# Editing a nanobody against ferredoxin-1

The starting design is a 121-residue nanobody that sits with all three binding loops (CDRs) against cyanobacterial ferredoxin-1. Every structure and outcome here is a computer prediction, not a measurement.

Target sequence: MTVYQVRLINEAQGLDCTIPVPDDQYILDIAKDNGIRLPSGCEQGDCSVCVAKLLNGQVDQREQKFLRPAEIALGYTVTCVAYPRSDCTLYTHQEQVLYQSSLYHQPNSD

Starting design: QVQLQESGGGLVQAGGSLRLSCAASGRSFLIDFAGWYRQAPGKERELVATINVQGITAYADSVRGRFTIARDNAKNTVYLQMNSLNPEDTAVYYCNADIFEEERLTLEDYWGQGTQVTVSS

Co-folded model of the target and the binder:
């Protein structure tokens, strides 16, 4: 079992904390154990409430069921089912940004 | 202040290849999420390829198998290798990245100025 340092940041939330997360634990769970208030919803990887952006490092979110491949490739991370695989940094509270950043969708207004 | 700079565009014959580069200046997390977009005259800007800090990639269907996105973290640069080009690939190509600004603790979206790719038949 390896313990990674996971930095959680969001300027608007006043958040810049680093927590020790074992590689067999979900990032969201350990954040809650450390008293850090992060958005949570289903906690089963099939909603977007807990989504963050991965700024640096590696995570494993193989159990996630919500994000499309392009969203994963943009760095979106479902923290309720994400394991750290290195020291990493996440920008939290990204659900609204996710929905505003649709890359393939422009409504036809004609 | 972080800036994105594209290079590598130009004129190429159909079937040819080009390699685009996008470099960012600044400090840590300088290319946090990177994508290439393109816009042909009279068309909407469209996603071509993306790569995240883990190296996970995604491609538009129209370029899959022909284009390859890669990042070189040591050079703080993202590349788009474009093979088997056809005239429909003619467009201005833009790089886009979210950049984390440590001093302000902000994550900001940046766009390059664009580089022209023209594929002749």
């Amino acid at each position: 079992m390896t313990v990674y340092q996971v930095r959680l940041i969001n300027e608007a939330q006043g958040l810049d904390c680093t927590i020790p997360v074992p590689d067999d634990q979900y990032i969201l769970d350990i954040a809650k154990d450390n008293g850090i208030r992060l958005p949570s919803g289903c906690e089963q990887g099939d909603c977007s409430v807990c989504v963050a952006k991965l700024l640096n490092g590696q995570v494993d979110q193989r159990e996630q069921k919500f994000l499309r491949p392009a969203e994963i490739a943009l760095g979106y991370t479902v923290t309720c089912v994400a394991y750290p695989r290195s020291d990493c940094t996440l920008y939290t509270h990204q659900e609204q940004v996710l929905y505003q950043s649709s890359l393939y969708h422009q409504p036809n207004s004609d | 202040q972080v800036q994105l700079q594209e290079s590598g565009g130009g004129l190429v014959q159909a079937g040819g290849s080009l390699r685009l580069s996008c470099a960012a200046s600044g400090r840590s997390f300088l290319i946090d999420f990177a994508g290439w977009y393109r816009q042909a005259p009279g068309k909407e800007r469209e996603l071509v390829a993306t790569i995240n800090v883990q190296g996970i990639t995604a491609y538009a269907d129209s370029v899959r198998g022909r284009f390859t996105i890669a990042r070189d973290n040591a050079k703080n640069t993202v590349y788009l290798q474009m093979n088997s080009l056809n005239p429909e690939d003619t467009a201005v190509y833009y790089c886009n990245a979210d950049i984390f600004e440590e001093e302000r603790l902000t994550l900001e979206d940046y766009w390059g100025q664009g580089t022209q790719v023209t594929v002749s038949s």

Residues are numbered sequentially along each chain, not by an antibody scheme. CDR1 lies over the target's Lys53, Leu55 and Leu74, while CDR2 meets the target helix around Ala73 and reaches Gln58. CDR3 covers the target's Ile9, Leu55 and Tyr91 and forms salt bridges with its Arg7 and Lys53. Each round edits the running best, initially this design.

## Round 1: F29P and N52K

Is predicted binding lower or higher after F29P and N52K?

Result: Far lower, so the starting design stays. Binder Phe29 has no stable contact, whereas Asn52 hydrogen-bonds to the backbone of target Ile72 and Ala73. Lysine may fit poorly there, but the variant cannot be placed reliably, and proline could also distort CDR1.

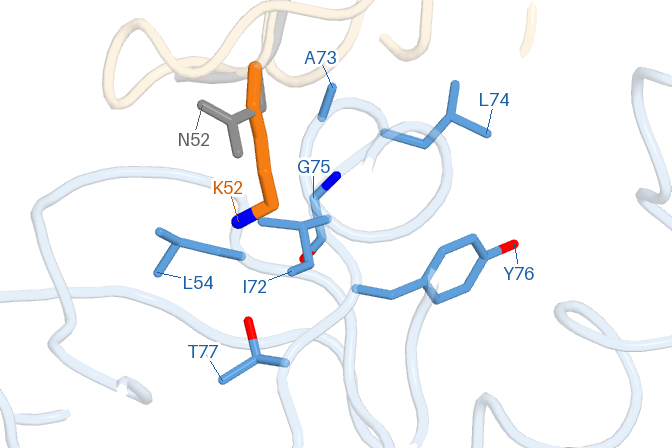
N52K, overlaid on the earlier pose near target Ile72 and Ala73, with the old side chain gray, the new one orange and target residues blue. Throughout, dashed lines are the polar contacts of just the one model drawn; the description keeps to bonds found in a majority of the models.

## Round 2: T50S and T106K

Are T50S and T106K deleterious to predicted binding?

Result: No; the pair is advantageous and carries forward. Binder Ser50 touches target Ala73 as well as Leu74. In CDR3, Lys106 keeps threonine's contact with target Glu11 and adds a salt bridge. The charge pairing plausibly helps, though either edit could contribute.

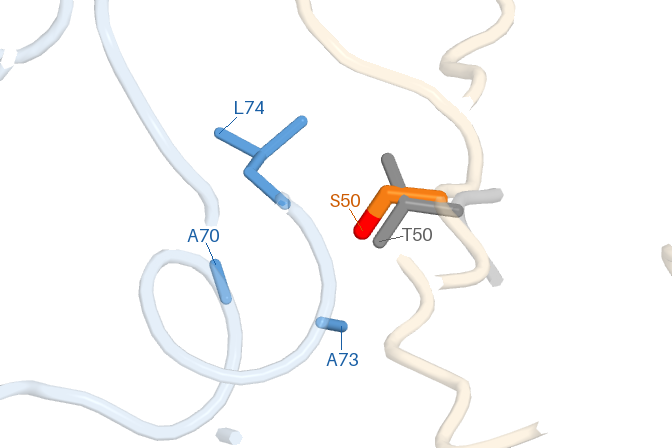
T50S beside target Ala70, Ala73 and Leu74.

## Round 3: D32S

Where does the D32S variant land relative to the running best?

Result: Above it in predicted binding, and the edit is kept. Binder Ser32 still touches target Leu55, adding contact with Lys53 and a hydrogen bond to the Leu54 backbone. Although some neighbouring packing is lost, a small, uncharged residue seems to suit this strand better.

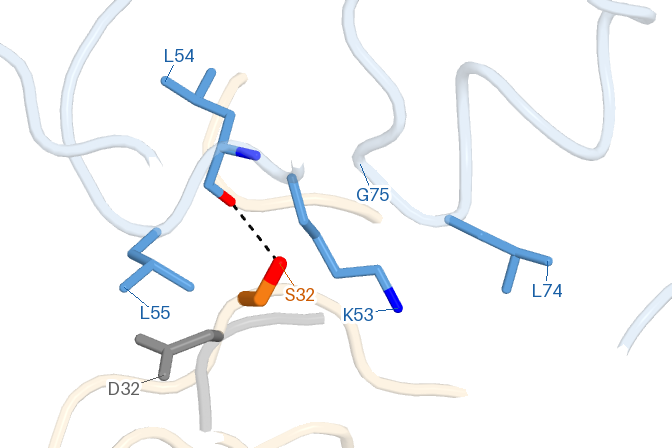
D32S beside target Lys53, Leu54 and Leu55.

## Round 4: N52F and Q54R

Are N52F and Q54R likely to reinforce the interaction?

Result: No, they are predicted to undermine it severely and are dropped. Binder Asn52 and Gln54 hydrogen-bond to the target backbone at Ile72, Ala73 and Val59. Larger side chains may not fit these sites, but no dependable pose emerges to show it.

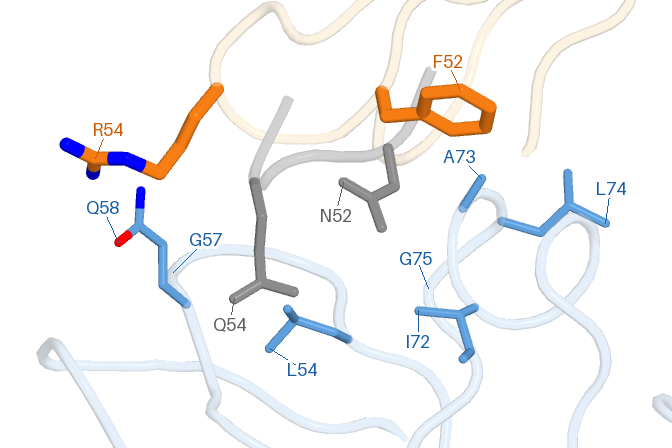
N52F and Q54R near target Leu54, Gln58, Ile72 and Ala73.

## Round 5: L107R

What does L107R do to the modelled interaction?

Result: It loosens it greatly, so leucine stays. Binder Leu107 rests against target Lys53, Leu55 and Tyr91. Arginine keeps the Tyr91 contact and hydrogen-bonds to target Gln94, but brings positive charge close to Lys53. Repulsion and lost hydrophobic packing probably outweigh the new bond.

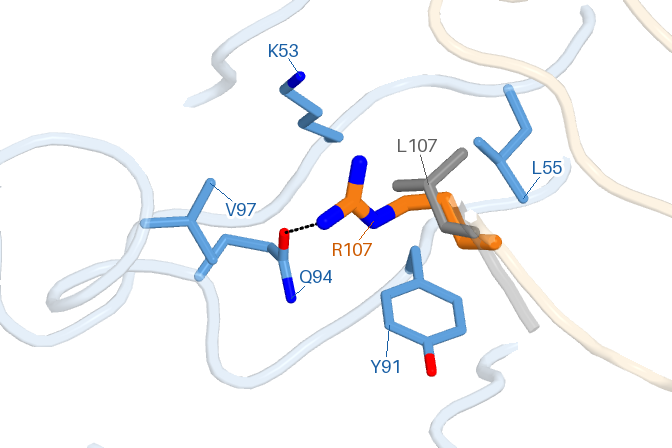
L107R among target Lys53, Leu55, Tyr91 and Gln94.

## Round 6: F100W

Is computed binding lower or higher after F100W?

Result: Lower, and the edit is discarded. Like phenylalanine, binder Trp100 covers target Ile9, Leu55 and Tyr91, but the backbone of binder Leu105 loses its hydrogen bond to Tyr91. The larger ring may crowd CDR3 without reaching new partners.

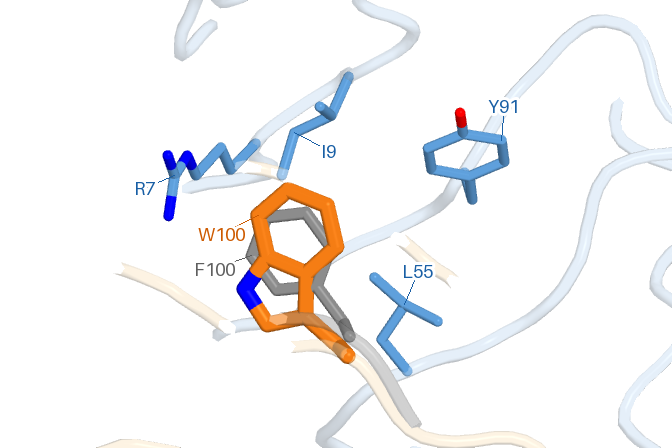
F100W beside target Ile9, Leu55 and Tyr91.

## Round 7: F33Y, S50K and F100I

Are F33Y, S50K and F100I deleterious to predicted binding?

Result: Yes, strongly; none is kept. Binder Tyr33 retains contact with target Leu74, which Lys50 now also presses against, and Ile100 keeps phenylalanine's partners. These contacts do not explain so large a drop, though a charge against a hydrophobic residue or the loss of an aromatic ring might.

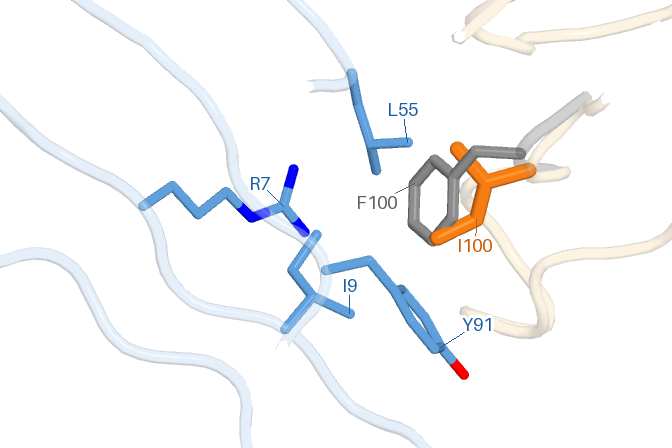
F100I beside target Ile9, Leu55 and Tyr91.

## Round 8: N52S and A58M

Where does the variant with N52S and A58M land relative to the running best?

Result: Below it in the prediction, so it is set aside. Binder Met58 touches target Ala70 as alanine does. Binder Ser52 still meets target Ala73 but loses the hydrogen bonds to that helix, which seems the likelier cost.

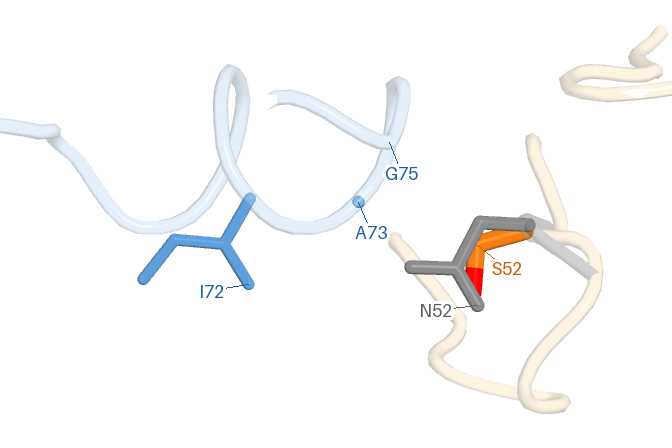
N52S near target Ile72, Ala73 and Gly75.

## Round 9: I51V and F100Y

Are I51V and F100Y likely to reinforce the modelled interaction?

Result: No, they likely leave it as is, and neither is adopted. Binder position 51 only grazes target Ala73 either way, and Tyr100 covers the same patch as phenylalanine. The bond from binder Leu105 to target Tyr91 disappears again, so its loss alone probably does not explain round 6.

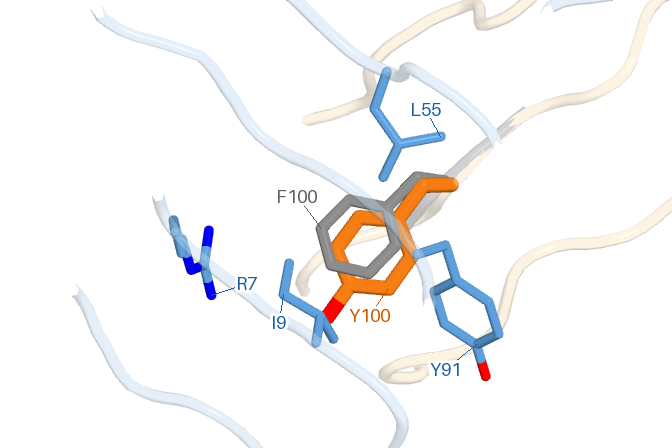
F100Y beside target Ile9, Leu55 and Tyr91.

## Round 10: F33S and K106I

What do F33S and K106I do to the interaction?

Result: They are predicted to tighten it, and both carry forward. Binder Ser33 keeps phenylalanine's contact with target Leu74 and adds hydrogen bonds to that residue's backbone and to target Lys53. Binder Lys106 by now only brushes target Glu11 and Tyr91, as does isoleucine, so serine's hydroxyl is the more plausible source of the gain.

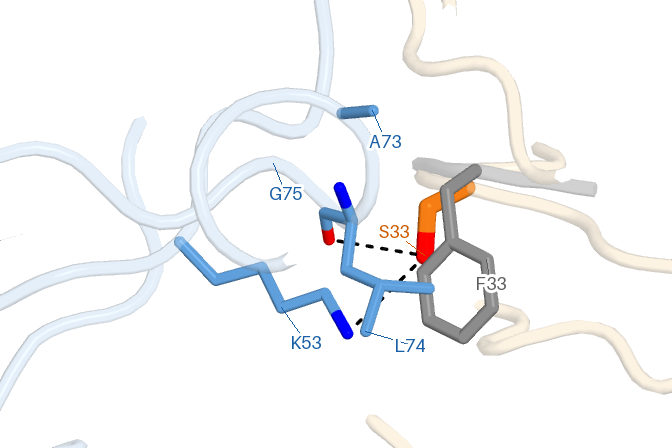
F33S beside target Lys53 and Leu74.

## Round 11: I31W, V53Y and Q54N

Is predicted binding lower or higher after I31W, V53Y and Q54N?

Result: Much lower; all are dropped. Binder position 31 goes from marginal contact to nothing stable, and Tyr53 loses valine's contact with target Leu54. The shorter Asn54 trades hydrogen bonds with target Gln58 and Val59 for one to the Gly57 backbone. Glutamine's reach may matter, though the added bulk could also hurt.

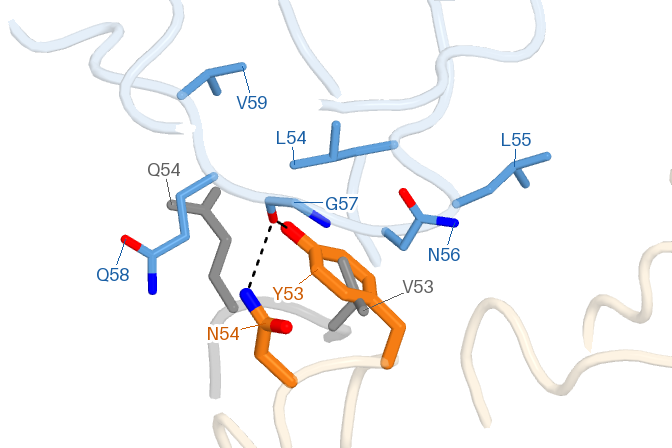
V53Y and Q54N along target Leu54 through Val59.

## Round 12: S32G and I51V

Are S32G and I51V deleterious to computed binding?

Result: No, they are about neutral, and the running best stands. Binder Val51 remains peripheral, while Gly32 gives up serine's hydrogen bond to target Leu54 and most contact with Leu55. This suggests that being small and uncharged matters more here than the bond.

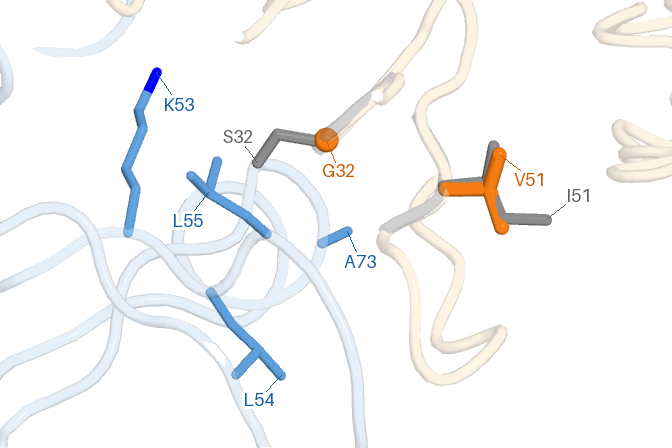
S32G and I51V near target Leu54, Leu55 and Ala73.

## Round 13: Q54L and L105V

Where does the variant with Q54L and L105V land relative to the running best?

Result: Far below it in predicted binding, so it is discarded. Leucine at binder position 54 still touches target Leu54 and Gln58 but cannot make glutamine's hydrogen bonds. Binder Val105 keeps target Ile9 while losing Glu11 and the bond to Tyr91. Both edits may contribute.

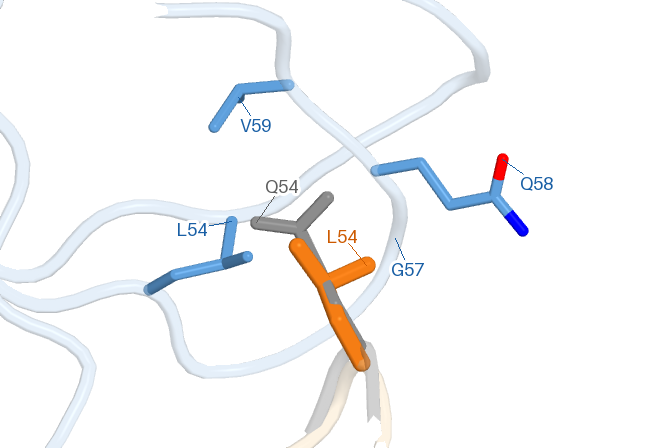
Q54L beside target Leu54, Gln58 and Val59.

## Round 14: D98H

Is D98H likely to reinforce the interaction?

Result: No, the prediction is essentially unchanged, and the running best stays. Binder Asp98 forms a salt bridge with target Lys53, whereas His98 lies against it and makes a hydrogen bond. A polar partner apparently suffices without a negative charge.

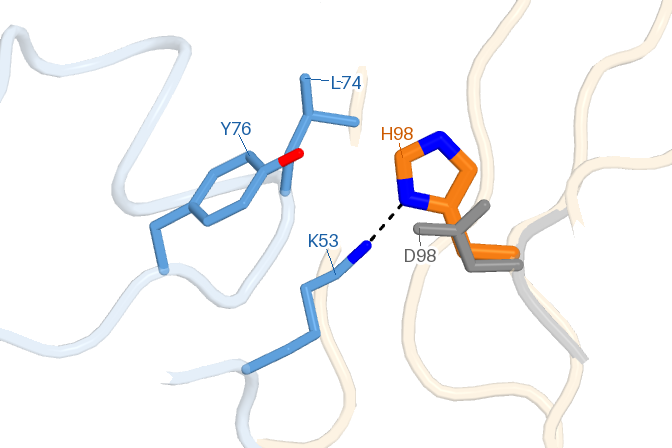
D98H near target Lys53, Leu74 and Tyr76.

## Round 15: S50L, D98H and E108Y

What do S50L, D98H and E108Y do to the modelled interaction?

Result: They tighten it, and all three carry forward. Binder Leu50 reaches target Ala70 in addition to serine's partners, Ala73 and Leu74. D98H alone is neutral, and binder position 108 has no lasting contact before or after. Fuller hydrophobic cover of the helix is therefore the likeliest explanation, though S50L is not tested alone.

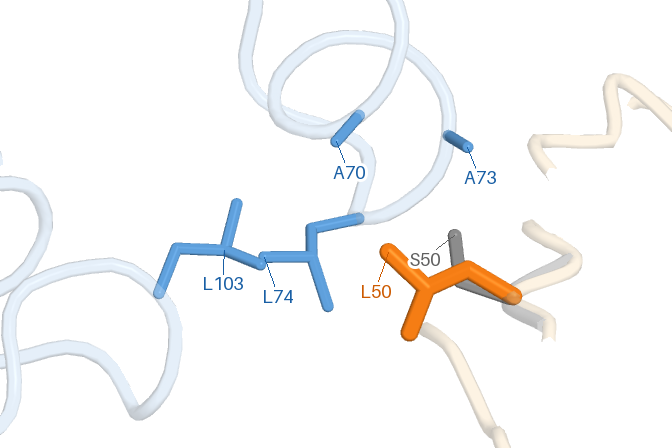
S50L beside target Ala70, Ala73 and Leu74.

## Round 16: S32T and S33R

Is predicted binding lower or higher after S32T and S33R?

Result: Far lower, so both serines stay. Binder Thr32 loses the hydrogen bond to target Leu54. Binder Arg33 still bonds to target Leu74, but replaces serine's bond to Lys53 with a nearby positive charge. Repulsion and crowding are both plausible.

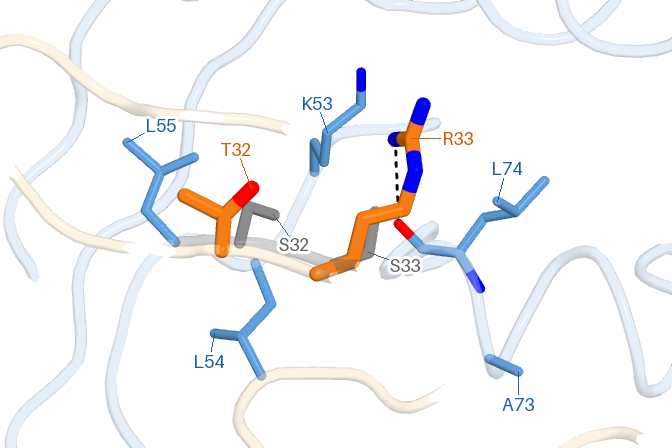
S32T and S33R near target Lys53, Leu54 and Leu74.

## Round 17: F100Y and E102D

Are F100Y and E102D deleterious to predicted binding?

Result: Yes, and neither is kept. Binder Tyr100 retains phenylalanine's partners, while the shorter Asp102 loses the salt bridge to target Arg7. Tyrosine is tolerated in round 9, which points toward E102D, but uncertainly: the same bridge vanishes in round 14 without evident cost.

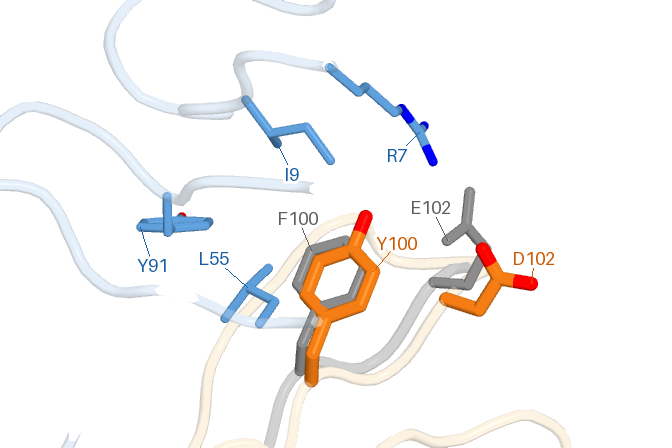
F100Y and E102D near target Arg7, Ile9 and Tyr91.

## Round 18: S32L and S33K

Where does the variant with S32L and S33K land relative to the running best?

Result: Far below it in the prediction, and it is dropped. The binder's serines hydrogen-bond to target Lys53, Leu54 and Leu74. Their replacements yield no reliable pose, so excess bulk and repulsion from Lys53 remain inferences, consistent with round 16.

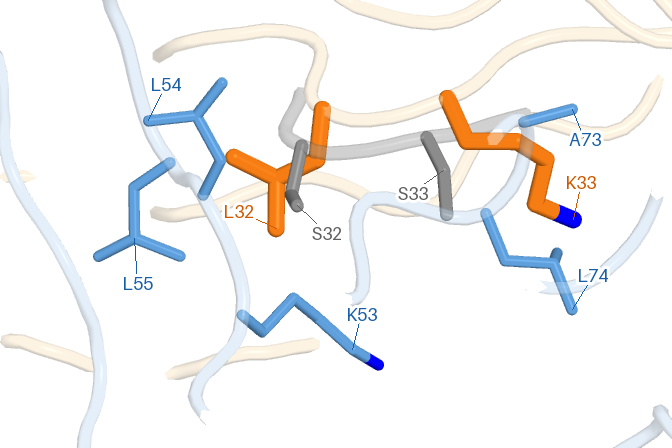
S32L and S33K near target Lys53, Leu55 and Leu74.

## Round 19: N52T, Q54S and I106K

Are N52T, Q54S and I106K likely to reinforce the interaction?

Result: No, they are predicted to undermine it sharply and are not kept. The variant's placement is too uncertain to read contacts. Earlier running bests carry Lys106 near target Glu11, so suspicion falls on losing binder Asn52 and Gln54, whose amides bond to the target backbone.

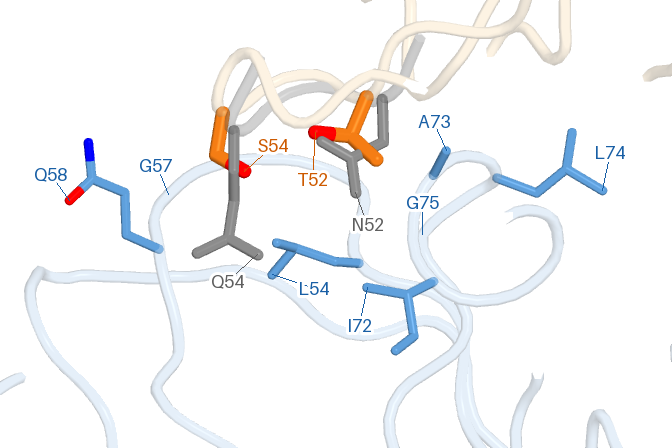
N52T and Q54S near target Leu54, Gln58, Ile72 and Ala73.

## What does this target want from a binder?

The overall best comes from round 15 and is predicted to bind far better than the start. It carries D32S, F33S, T50L, D98H, T106I and E108Y.

Final design: QVQLQESGGGLVQAGGSLRLSCAASGRSFLISSAGWYRQAPGKERELVALINVQGITAYADSVRGRFTIARDNAKNTVYLQMNSLNPEDTAVYYCNAHIFEEERLILYDYWGQGTQVTVSS

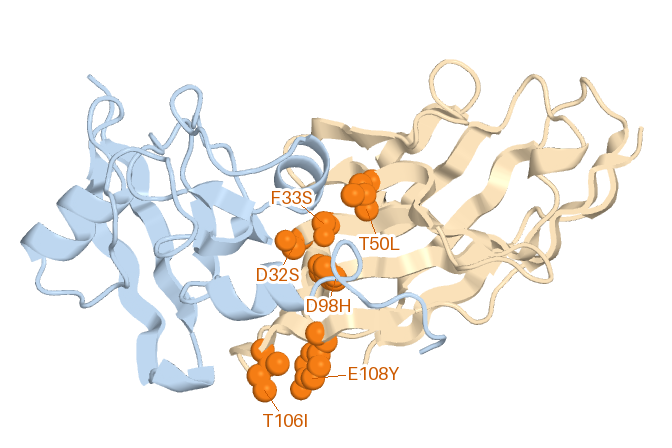
The final complex, with the target pale blue, the binder pale orange and side chains that differ from the start as orange spheres.

The predictions favor small, uncharged residues at binder positions 32 and 33, with Ser33 and either histidine or aspartate at 98 partnering target Lys53. In CDR2, they favor keeping Asn52 and Gln54 bonded to the target backbone. Every variant replacing either fares worse, although each also carries other edits.

Hydrophobic packing supplies much of the remaining modelled interface. Binder Leu50 covers the target helix, while Phe100 and Leu107 cover target Leu55 and Tyr91. Tyrosine appears tolerable at binder position 100, and glutamate at 102 is the safer choice for reaching target Arg7.

The predictions argue against positive charge beside target Lys53, bulk at binder positions 32 and 33, tryptophan at 100, and exchanging the CDR2 amides even for similar polar side chains.